# Designing a minibinder for a tetratricopeptide repeat protein

The target is a tetratricopeptide repeat protein from Capnocytophaga leadbetteri.

Target sequence: MEKELQEADAAFEKEEYEKAYIIYTKYENNLDGEQYYRLGWMYATTNATDKNFEKARIYFEKGANLNNADAMNGLGSIYRIGGNGVTQNYEKSLFWYKKAIEKGSIKAMNNLAACYYNGEGTTKDLEKAKYWYKKACEAGNQKGCDNLKKLN

Starting binder sequence: LAERFGGPLPPAEQDEAIAELIHHDFDDVMEVARAVEARPGASPRYIDRLERLLFMLSNGATPEQYRRLLR

Here is the predicted structure of the unmutated complex.
């Protein structure tokens, strides 16, 4: 198990997603938080599997339960987008973006700012949008910087 | 963009739409996705690619991952 999971991690880092997917799914009940995030991410984005937001949500939840911030940000995005077996839910989106920020996700700062800008799951609030875009920008997220400029 | 890309499109024009939309932000792409989904007979493949793009824009992706979306 450990050797195969190390091979899956290496395969994922080389963008050999089909190899990583086969091994991660073989051991799907014994993954760490990052490995659960990667499996969920492969269901959401990659050509290794058919897109399946419902499965992405399940594995992102497992990663989030292990305190993986990227998995929490992924859940926020899955609920924000919806579709493919997941009912869109802006309130859950907001909850998970805030949790991701608590665990250090810079991407979630930009995403939360967009939720305040658009009034998704919350009252539209340009000052909170500016605040979180600024926090994202200061943390090195260029999208946060660009979005902050649009609002000034 | 929703006027250009939010309607029923032949597969080749769907490819052109995705190639353009990878240079746009999340809100622009979401508007297109919503317009496509609102129409009867919406292409499942086109909706699938738009939803993948939305996820990538909110969670990050490598240039290779964006290129795979175009295939």
């Amino acid at each position: 198990m450990e050797k195969e999971l190390q091979e899956a991690d290496a395969a994922f880092e080389k963008e050999e997603y089909e190899k990583a997917y086969i091994i991660y799914t073989k051991y799907e009940n014994n993954l760490d938080g990052e490995q659960y995030y990667r499996l969920g991410w492969m269901y959401a984005t990659t050509n290794a599997t058919d897109k399946n937001f419902e499965k992405a949500r399940i594995y992102f939840e497992k990663g989030a339960n292990l305190n993986n911030a990227d998995a929490m940000n992924g859940l926020g995005s899955i609920y924000r987008i919806g579709g493919n077996g997941v009912t869109q839910n802006y309130e859950k989106s907001l909850f998970w973006y805030k949790k991701a920020i608590e665990k250090g996700s810079i991407k979630a700062m930009n995403n939360l700012a967009a939720c305040y800008y658009n009034g998704e799951g919350t009252t539209k609030d340009l000052e909170k949008a500016k605040y979180w875009y600024k926090k994202a920008c200061e943390a090195g997220n260029q999208k946060g910087c660009d979005n902050l400029k649009k609002l000034n | 963009l929703a006027e250009r890309f939010g309607g029923p499109l032949p597969p080749a024009e769907q490819d052109e739409a995705i190639a353009e939309l990878i240079h746009h932000d999340f809100d622009d792409v979401m508007e297109v996705a919503r317009a496509v989904e609102a129409r009867p007979g919406a292409s499942p493949r086109y909706i699938d690619r738009l939803e993948r793009l939305l996820f990538m824009l909110s969670n990050g992706a490598t240039p290779e991952q964006y290129r795979r979306l175009l295939r």

All structures and effects on binding described here are computed estimates, untested by experiment.

## The third helix of the binder

Trial 1 introduces L57I, and the binder is predicted to hold the target just as firmly. Leu57 hydrogen-bonds to target Lys143 through its backbone, and Ile57 does the same. A backbone bond can survive a change of side chain, which probably explains the tolerance. The starting design remains the parent sequence, the best so far and the basis for the next trial.

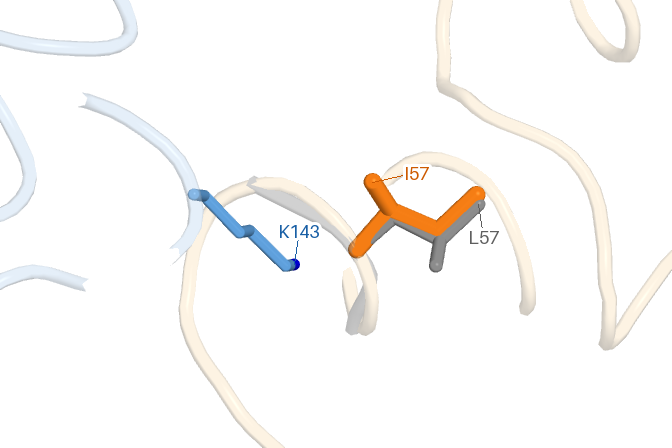
L57I near target Lys143, with the old side chain in gray, the new one in orange and the target in blue. The close-ups each come from a single predicted structure, whose polar contacts are dashed; the discussion ignores those that don't recur across predictions.

Trial 2 combines F55L and N59H, and the predicted effect on binding is unfavorable. Binder Phe55 fills a pocket formed by target Ala44, Thr45, Phe53, Phe60, Gly74, Ser77 and Ile78. The smaller leucine touches Ile81 but loses Phe53, Phe60, Gly74 and Ile78. His59 keeps the asparagine's hydrogen bond to target Asn73 and adds one to Tyr37, while giving up those to Ser77 and Lys107. Either mutation could be responsible, and neither is kept.

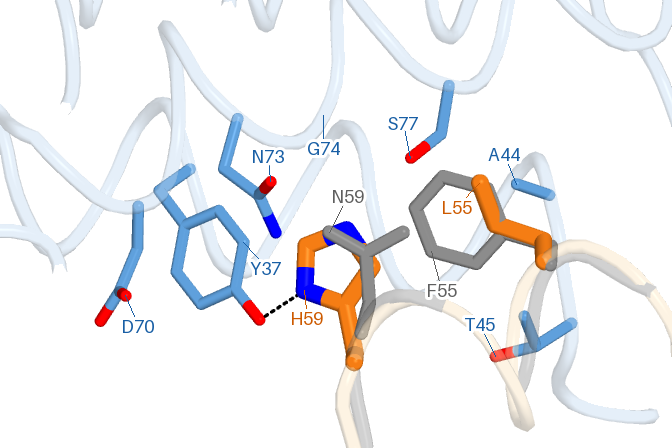
F55L and N59H with target Tyr37, Ala44, Thr45, Asp70, Asn73, Gly74 and Ser77.

In trial 3, our model estimates that E51I with N59Y leaves binding about the same. Ile51 lies against target Phe53 and Ile81, as the glutamate does, and also reaches Asn84. Tyr59 trades the asparagine's hydrogen bonds for contact with target Trp41 and Lys107. New packing may offset the lost bonds, and the parent sequence stands.

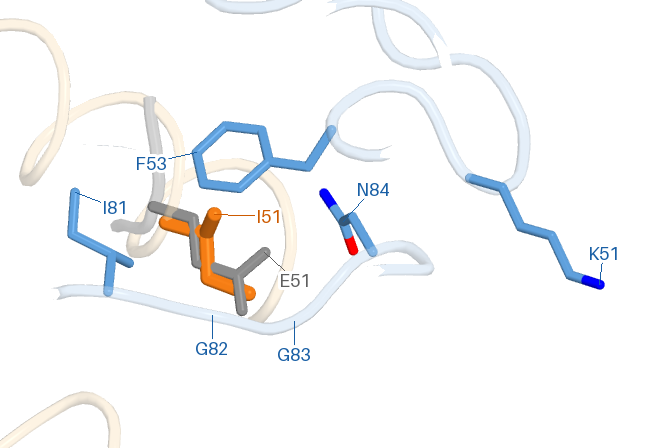
E51I beside target Lys51, Phe53, Ile81, Gly82, Gly83 and Asn84.

In trial 4, S58R produces looser predicted binding than the parent sequence. The binder's small Ser58 hydrogen-bonds to target Ser77 and, through its backbone, to Asn111. Arginine keeps the Asn111 bond and adds bonds to Asn73 and Tyr97, but loses Ser77 and brings a positive charge close to target Arg80. Repulsion and the lost bond plausibly outweigh the additions, so serine stays.

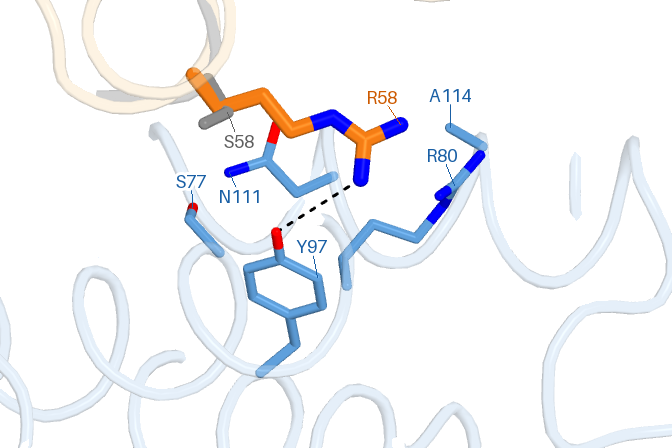
S58R among target Ser77, Arg80, Tyr97, Asn111 and Ala114.

Trial 5 builds E51Y from the parent sequence, and the variant is predicted to bind neither more strongly nor more weakly. Tyr51 preserves the glutamate's contacts with target Phe53 and Ile81 and extends to Gly83. This patch seems to accept either a ring or the carbon stem of a charged side chain. The mutation is not carried forward.

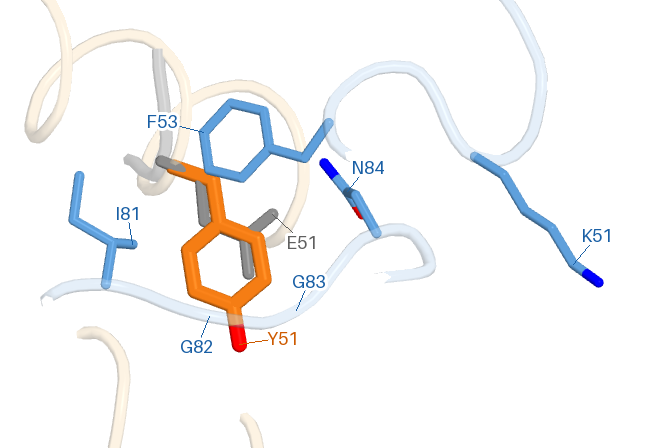
E51Y beside target Lys51, Phe53, Ile81, Gly82, Gly83 and Asn84.

## Polar contacts across the interface

With D27S and Q65E in trial 6, the binder is expected to hold the target about as firmly. Asp27 forms a salt bridge with target Arg80 and a hydrogen bond with Asn118, whereas serine only grazes Asn118. Glu65 loses the glutamine's contacts with target Tyr17 and Trp41. Elsewhere, binder Arg34 bonds to target Gln88, binder Arg68 pairs with target Glu15, and binder Leu69 meets target Tyr17. These gains may compensate, or the lost contacts may be worth little. The parent sequence is unchanged.

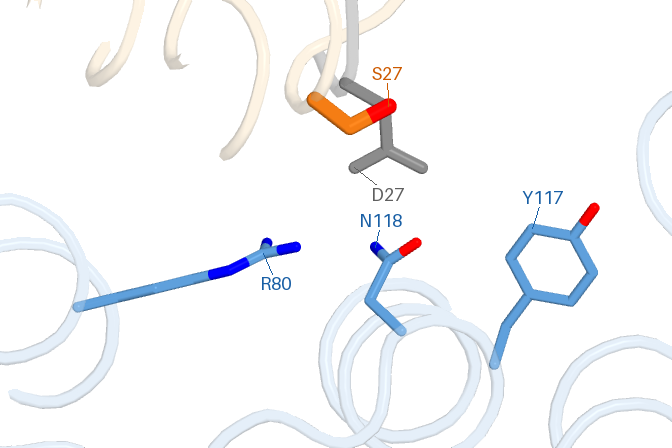
D27S facing target Arg80, Tyr117 and Asn118.

Trial 7 makes N59Q, and the predicted effect on binding is favorable. Like the asparagine, Gln59 hydrogen-bonds to target Asn73 and Ser77, and to Lys107 through its backbone. Nearby, binder Leu69 settles against target Tyr17 and Trp41, binder Gln65 leaves Trp41, and binder Arg68 pairs with target Glu15. That salt bridge also appears in trials without a gain, so it is a poor explanation alone. The extra methylene may let the amide reach its partners more comfortably, though the contacts do not establish this. The N59Q variant becomes the parent sequence.

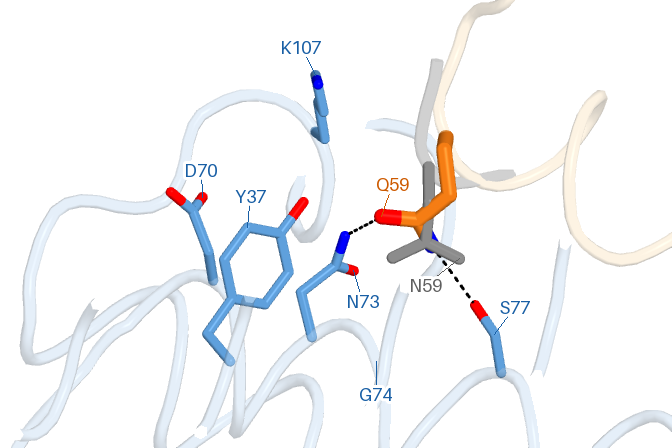
N59Q with target Tyr37, Asp70, Asn73, Gly74, Ser77 and Lys107.

## The pocket and the periphery

In trial 8, our model estimates that F55M diminishes binding. Methionine reaches most of the phenylalanine's pocket and touches target Ile81, but loses target Phe53. Binder Arg52 and Leu70 also lose hydrogen bonds to target Thr45 and Asn47, respectively. Because the mutation is made alone, it shows that hydrophobicity is not enough here: a flat, rigid ring probably fills the space better than a flexible chain. Phe55 is retained.

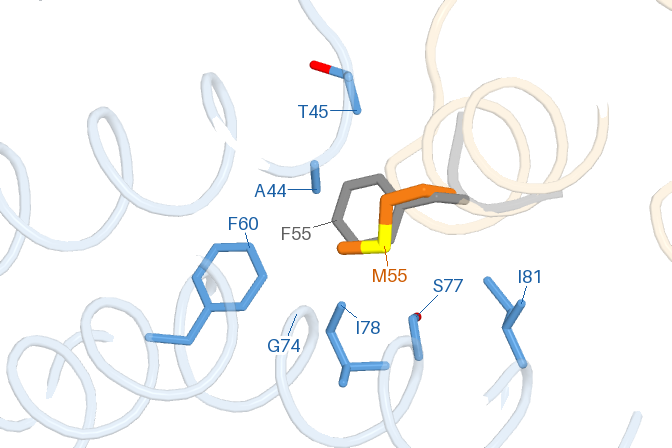
F55M among target Ala44, Thr45, Phe60, Gly74, Ser77, Ile78 and Ile81.

In trial 9, P10D with A12E produces predicted binding equivalent to that of the parent sequence. Binder position 10 lies in a loop and position 12 in the first helix, and neither makes lasting contact with the target before or after. The added negative charges appear too remote to matter and are not adopted.

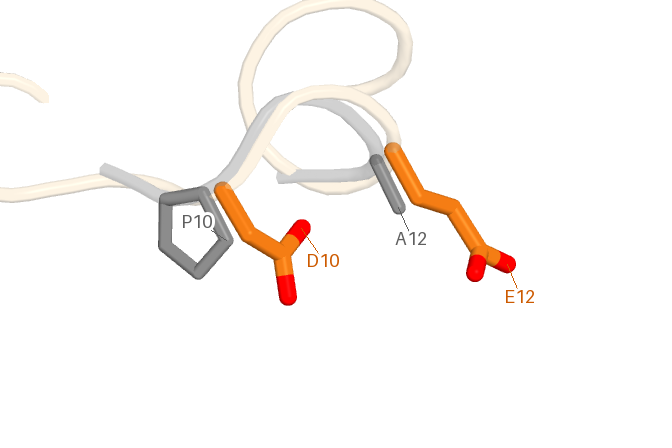
P10D and A12E, with no target residue near enough to be drawn.

The variant in trial 10 carries R34L and F55W, and it is predicted to be much the weaker binder. Arg34, in the binder's second helix, only brushes target Gln88 and Tyr90, and leucine makes no lasting contact. Trp55 touches the same pocket residues as phenylalanine and even adds a hydrogen bond to target Thr45, so the contacts hardly explain the drop. The larger ring may strain the fit, but R34L could also contribute. Both are discarded.

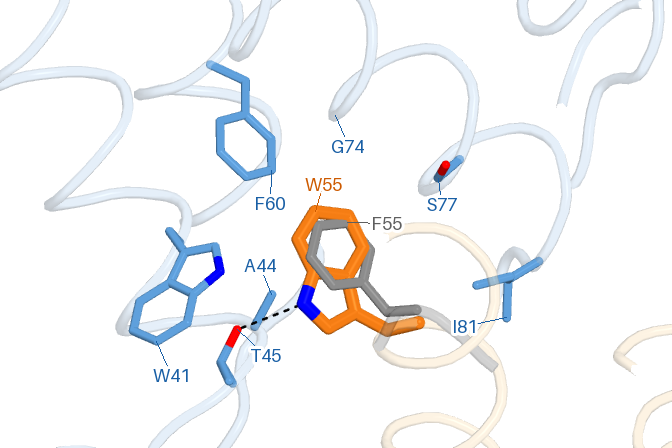
F55W among target Trp41, Ala44, Thr45, Phe60, Gly74, Ser77 and Ile81.

## Around the target's Asn84 loop and the neighboring pocket

With D48S and E51R in trial 11, the binder is predicted to hold the target just as firmly. In the current parent sequence, binder Asp48 and Glu51 both form salt bridges with target Lys51, and Asp48 bonds to target Asn84. The mutations remove both bridges and leave Ser48 with only glancing contacts. Arg51 keeps target Phe53 and Ile81, reaches Gly83 and takes over the bond to Asn84. The exchange appears roughly even and is not kept.

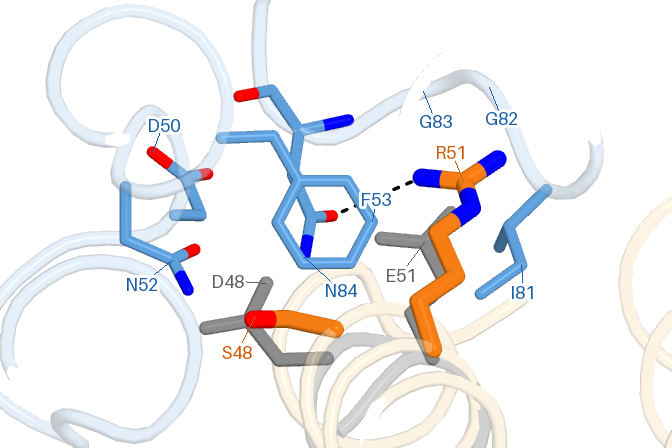
E51R and D48S with target Asp50, Asn52, Phe53, Ile81, Gly82, Gly83 and Asn84.

Trial 12 pairs E51R with R71Q, and the predicted effect on binding is neutral. Arg51 again lies along target Phe53, Ile81 and Gly83 and bonds to Asn84, while both salt bridges to target Lys51 disappear. At the binder's C terminus, Gln71 gives up the arginine's faint contact with target Asn47. Exposed salt bridges compete with water, which may make them cheap to lose. The parent sequence stays.

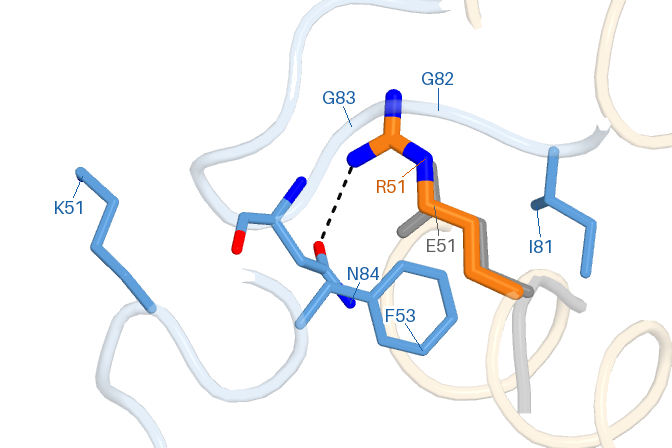
E51R beside target Lys51, Phe53, Ile81, Gly82, Gly83 and Asn84.

In trial 13, our model estimates that M30V with F55Y greatly diminishes binding. Met30, in the binder's second helix, rests on target Ile81, which the shorter valine no longer reaches. Tyr55 retains the phenylalanine's neighbors, but its hydroxyl gains no hydrogen bond to the target. Burying an unpaired polar group is generally costly and may be so here, though its share cannot be separated from that of M30V. Neither mutation is kept.

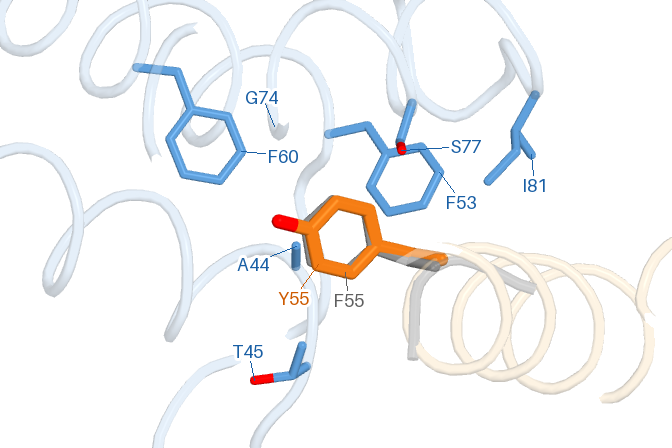
F55Y among target Ala44, Thr45, Phe53, Phe60, Gly74, Ser77 and Ile81.

In trial 14, D48Y with E51Q produces modeled binding equivalent to that of the parent sequence. Both acidic side chains go, along with their salt bridges to target Lys51. Tyr48 leans on target Asn84, while Gln51 hydrogen-bonds to it and maintains contact with Phe53 and Ile81. Negative charge again seems dispensable at this edge, and the parent sequence is retained.

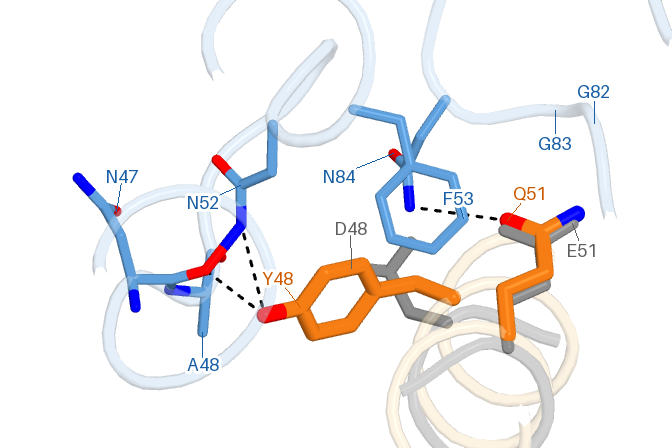
E51Q and D48Y with target Asn47, Ala48, Asn52, Phe53, Gly82, Gly83 and Asn84.

## Contacts flanking the pocket

The variant in trial 15 carries Q14S and L54A, and it is predicted to be the weaker binder. Binder position 14 has no lasting target contact as either residue. Ala54 still touches target Ile81 but offers much less nonpolar surface than leucine. Binder Phe55 also loses target Phe53, and binder Asp25 loses its salt bridge to target Lys150. Thinner packing from L54A is the likelier cause, although it is not tested alone. Both mutations are dropped.

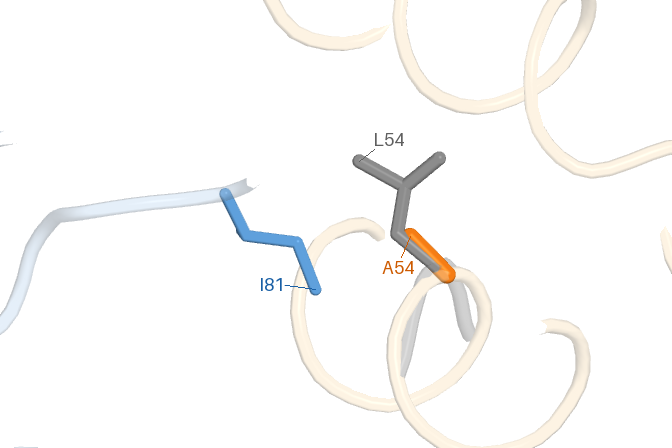
L54A next to target Ile81.

With Q59R and L69M in trial 16, the binder is predicted to hold the target far less firmly. Arg59 abandons the glutamine's bonds to target Asn73, Ser77 and Lys107 for a bond to Tyr37 and contact with Trp41, and its charge sits near that of Lys107. Met69, in the binder's fourth helix, keeps the leucine's contacts with target Tyr17 and Trp41 and adds Thr46. Losing those bonds can be tolerated, as trial 3 suggests, so repulsion is a plausible added cost, though L69M may share the blame. The pair is not adopted.

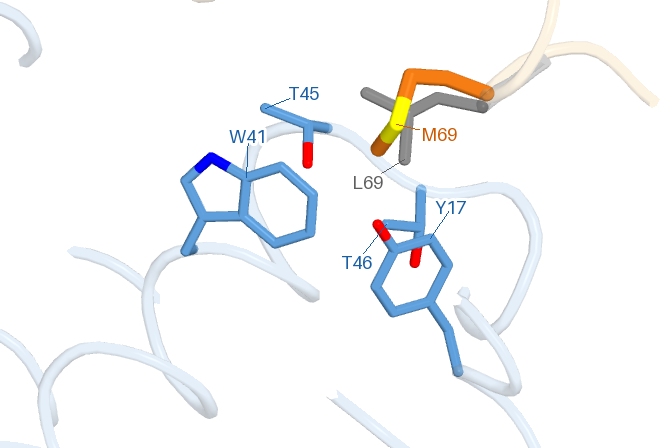
L69M with target Tyr17, Trp41, Thr45 and Thr46.

In trial 17, E51R is paired with L57K, and the predicted effect on binding is favorable. Arg51 again exchanges the salt bridges to target Lys51 for contact with Gly83 and a bond to Asn84. Leu57 only skims target Lys143 in the parent sequence, whereas Lys57 restores the backbone hydrogen bond. Binder Gln65 also regains target Tyr17 and Trp41, while binder Arg68 moves from target Glu15 to Tyr17. E51R gives no gain in its earlier pairings, which points toward L57K or the combination, but neither mutation is isolated. Both are kept.

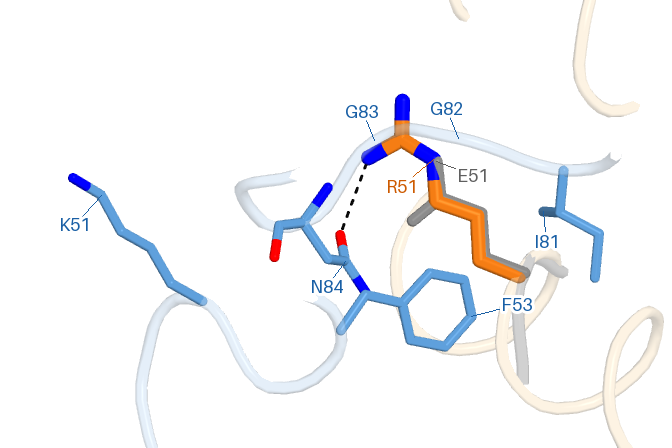
E51R beside target Lys51, Phe53, Ile81, Gly82, Gly83 and Asn84.

## What the target asks of a binder

The best design carries E51R, L57K and N59Q. It is predicted to bind better than the starting design, with a confidently modeled interface.

Final binder sequence: LAERFGGPLPPAEQDEAIAELIHHDFDDVMEVARAVEARPGASPRYIDRLRRLLFMKSQGATPEQYRRLLR

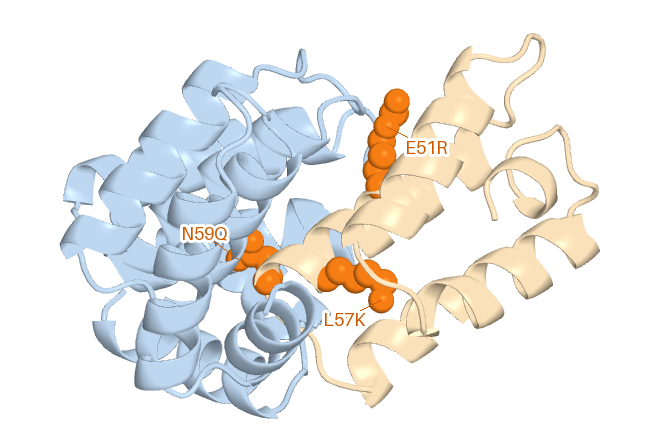
The final complex, with the target in pale blue, the binder in pale orange and side chains that differ from the start as orange spheres.

The predictions favor an interface carried by the binder's third helix, with phenylalanine at position 55 in the pocket lined by target Ala44, Thr45, Phe53, Phe60, Gly74, Ser77 and Ile78. Every variant that replaces it fares worse, although only methionine is tested alone. Binder Phe26, Met30 and Leu54 cover the adjacent target Ile81, and paired mutations suggest keeping nonpolar bulk at positions 30 and 54.

Beside the pocket, the predictions favor neutral hydrogen-bonding side chains: serine at binder position 58 and glutamine at 59, facing target Ser77 and Asn73. Binder positions 48 and 51 accept varied chemistry, with every residue tried at 51 still covering target Phe53 and Ile81. Position 57 makes its contact through the backbone, and the best design pairs lysine there with Arg51.

The changes to avoid, on these predictions, are reshaping Phe55, trimming the side chains over target Ile81, and placing arginine at binder position 58 or 59, where it approaches the positive charge of target Arg80 or Lys107.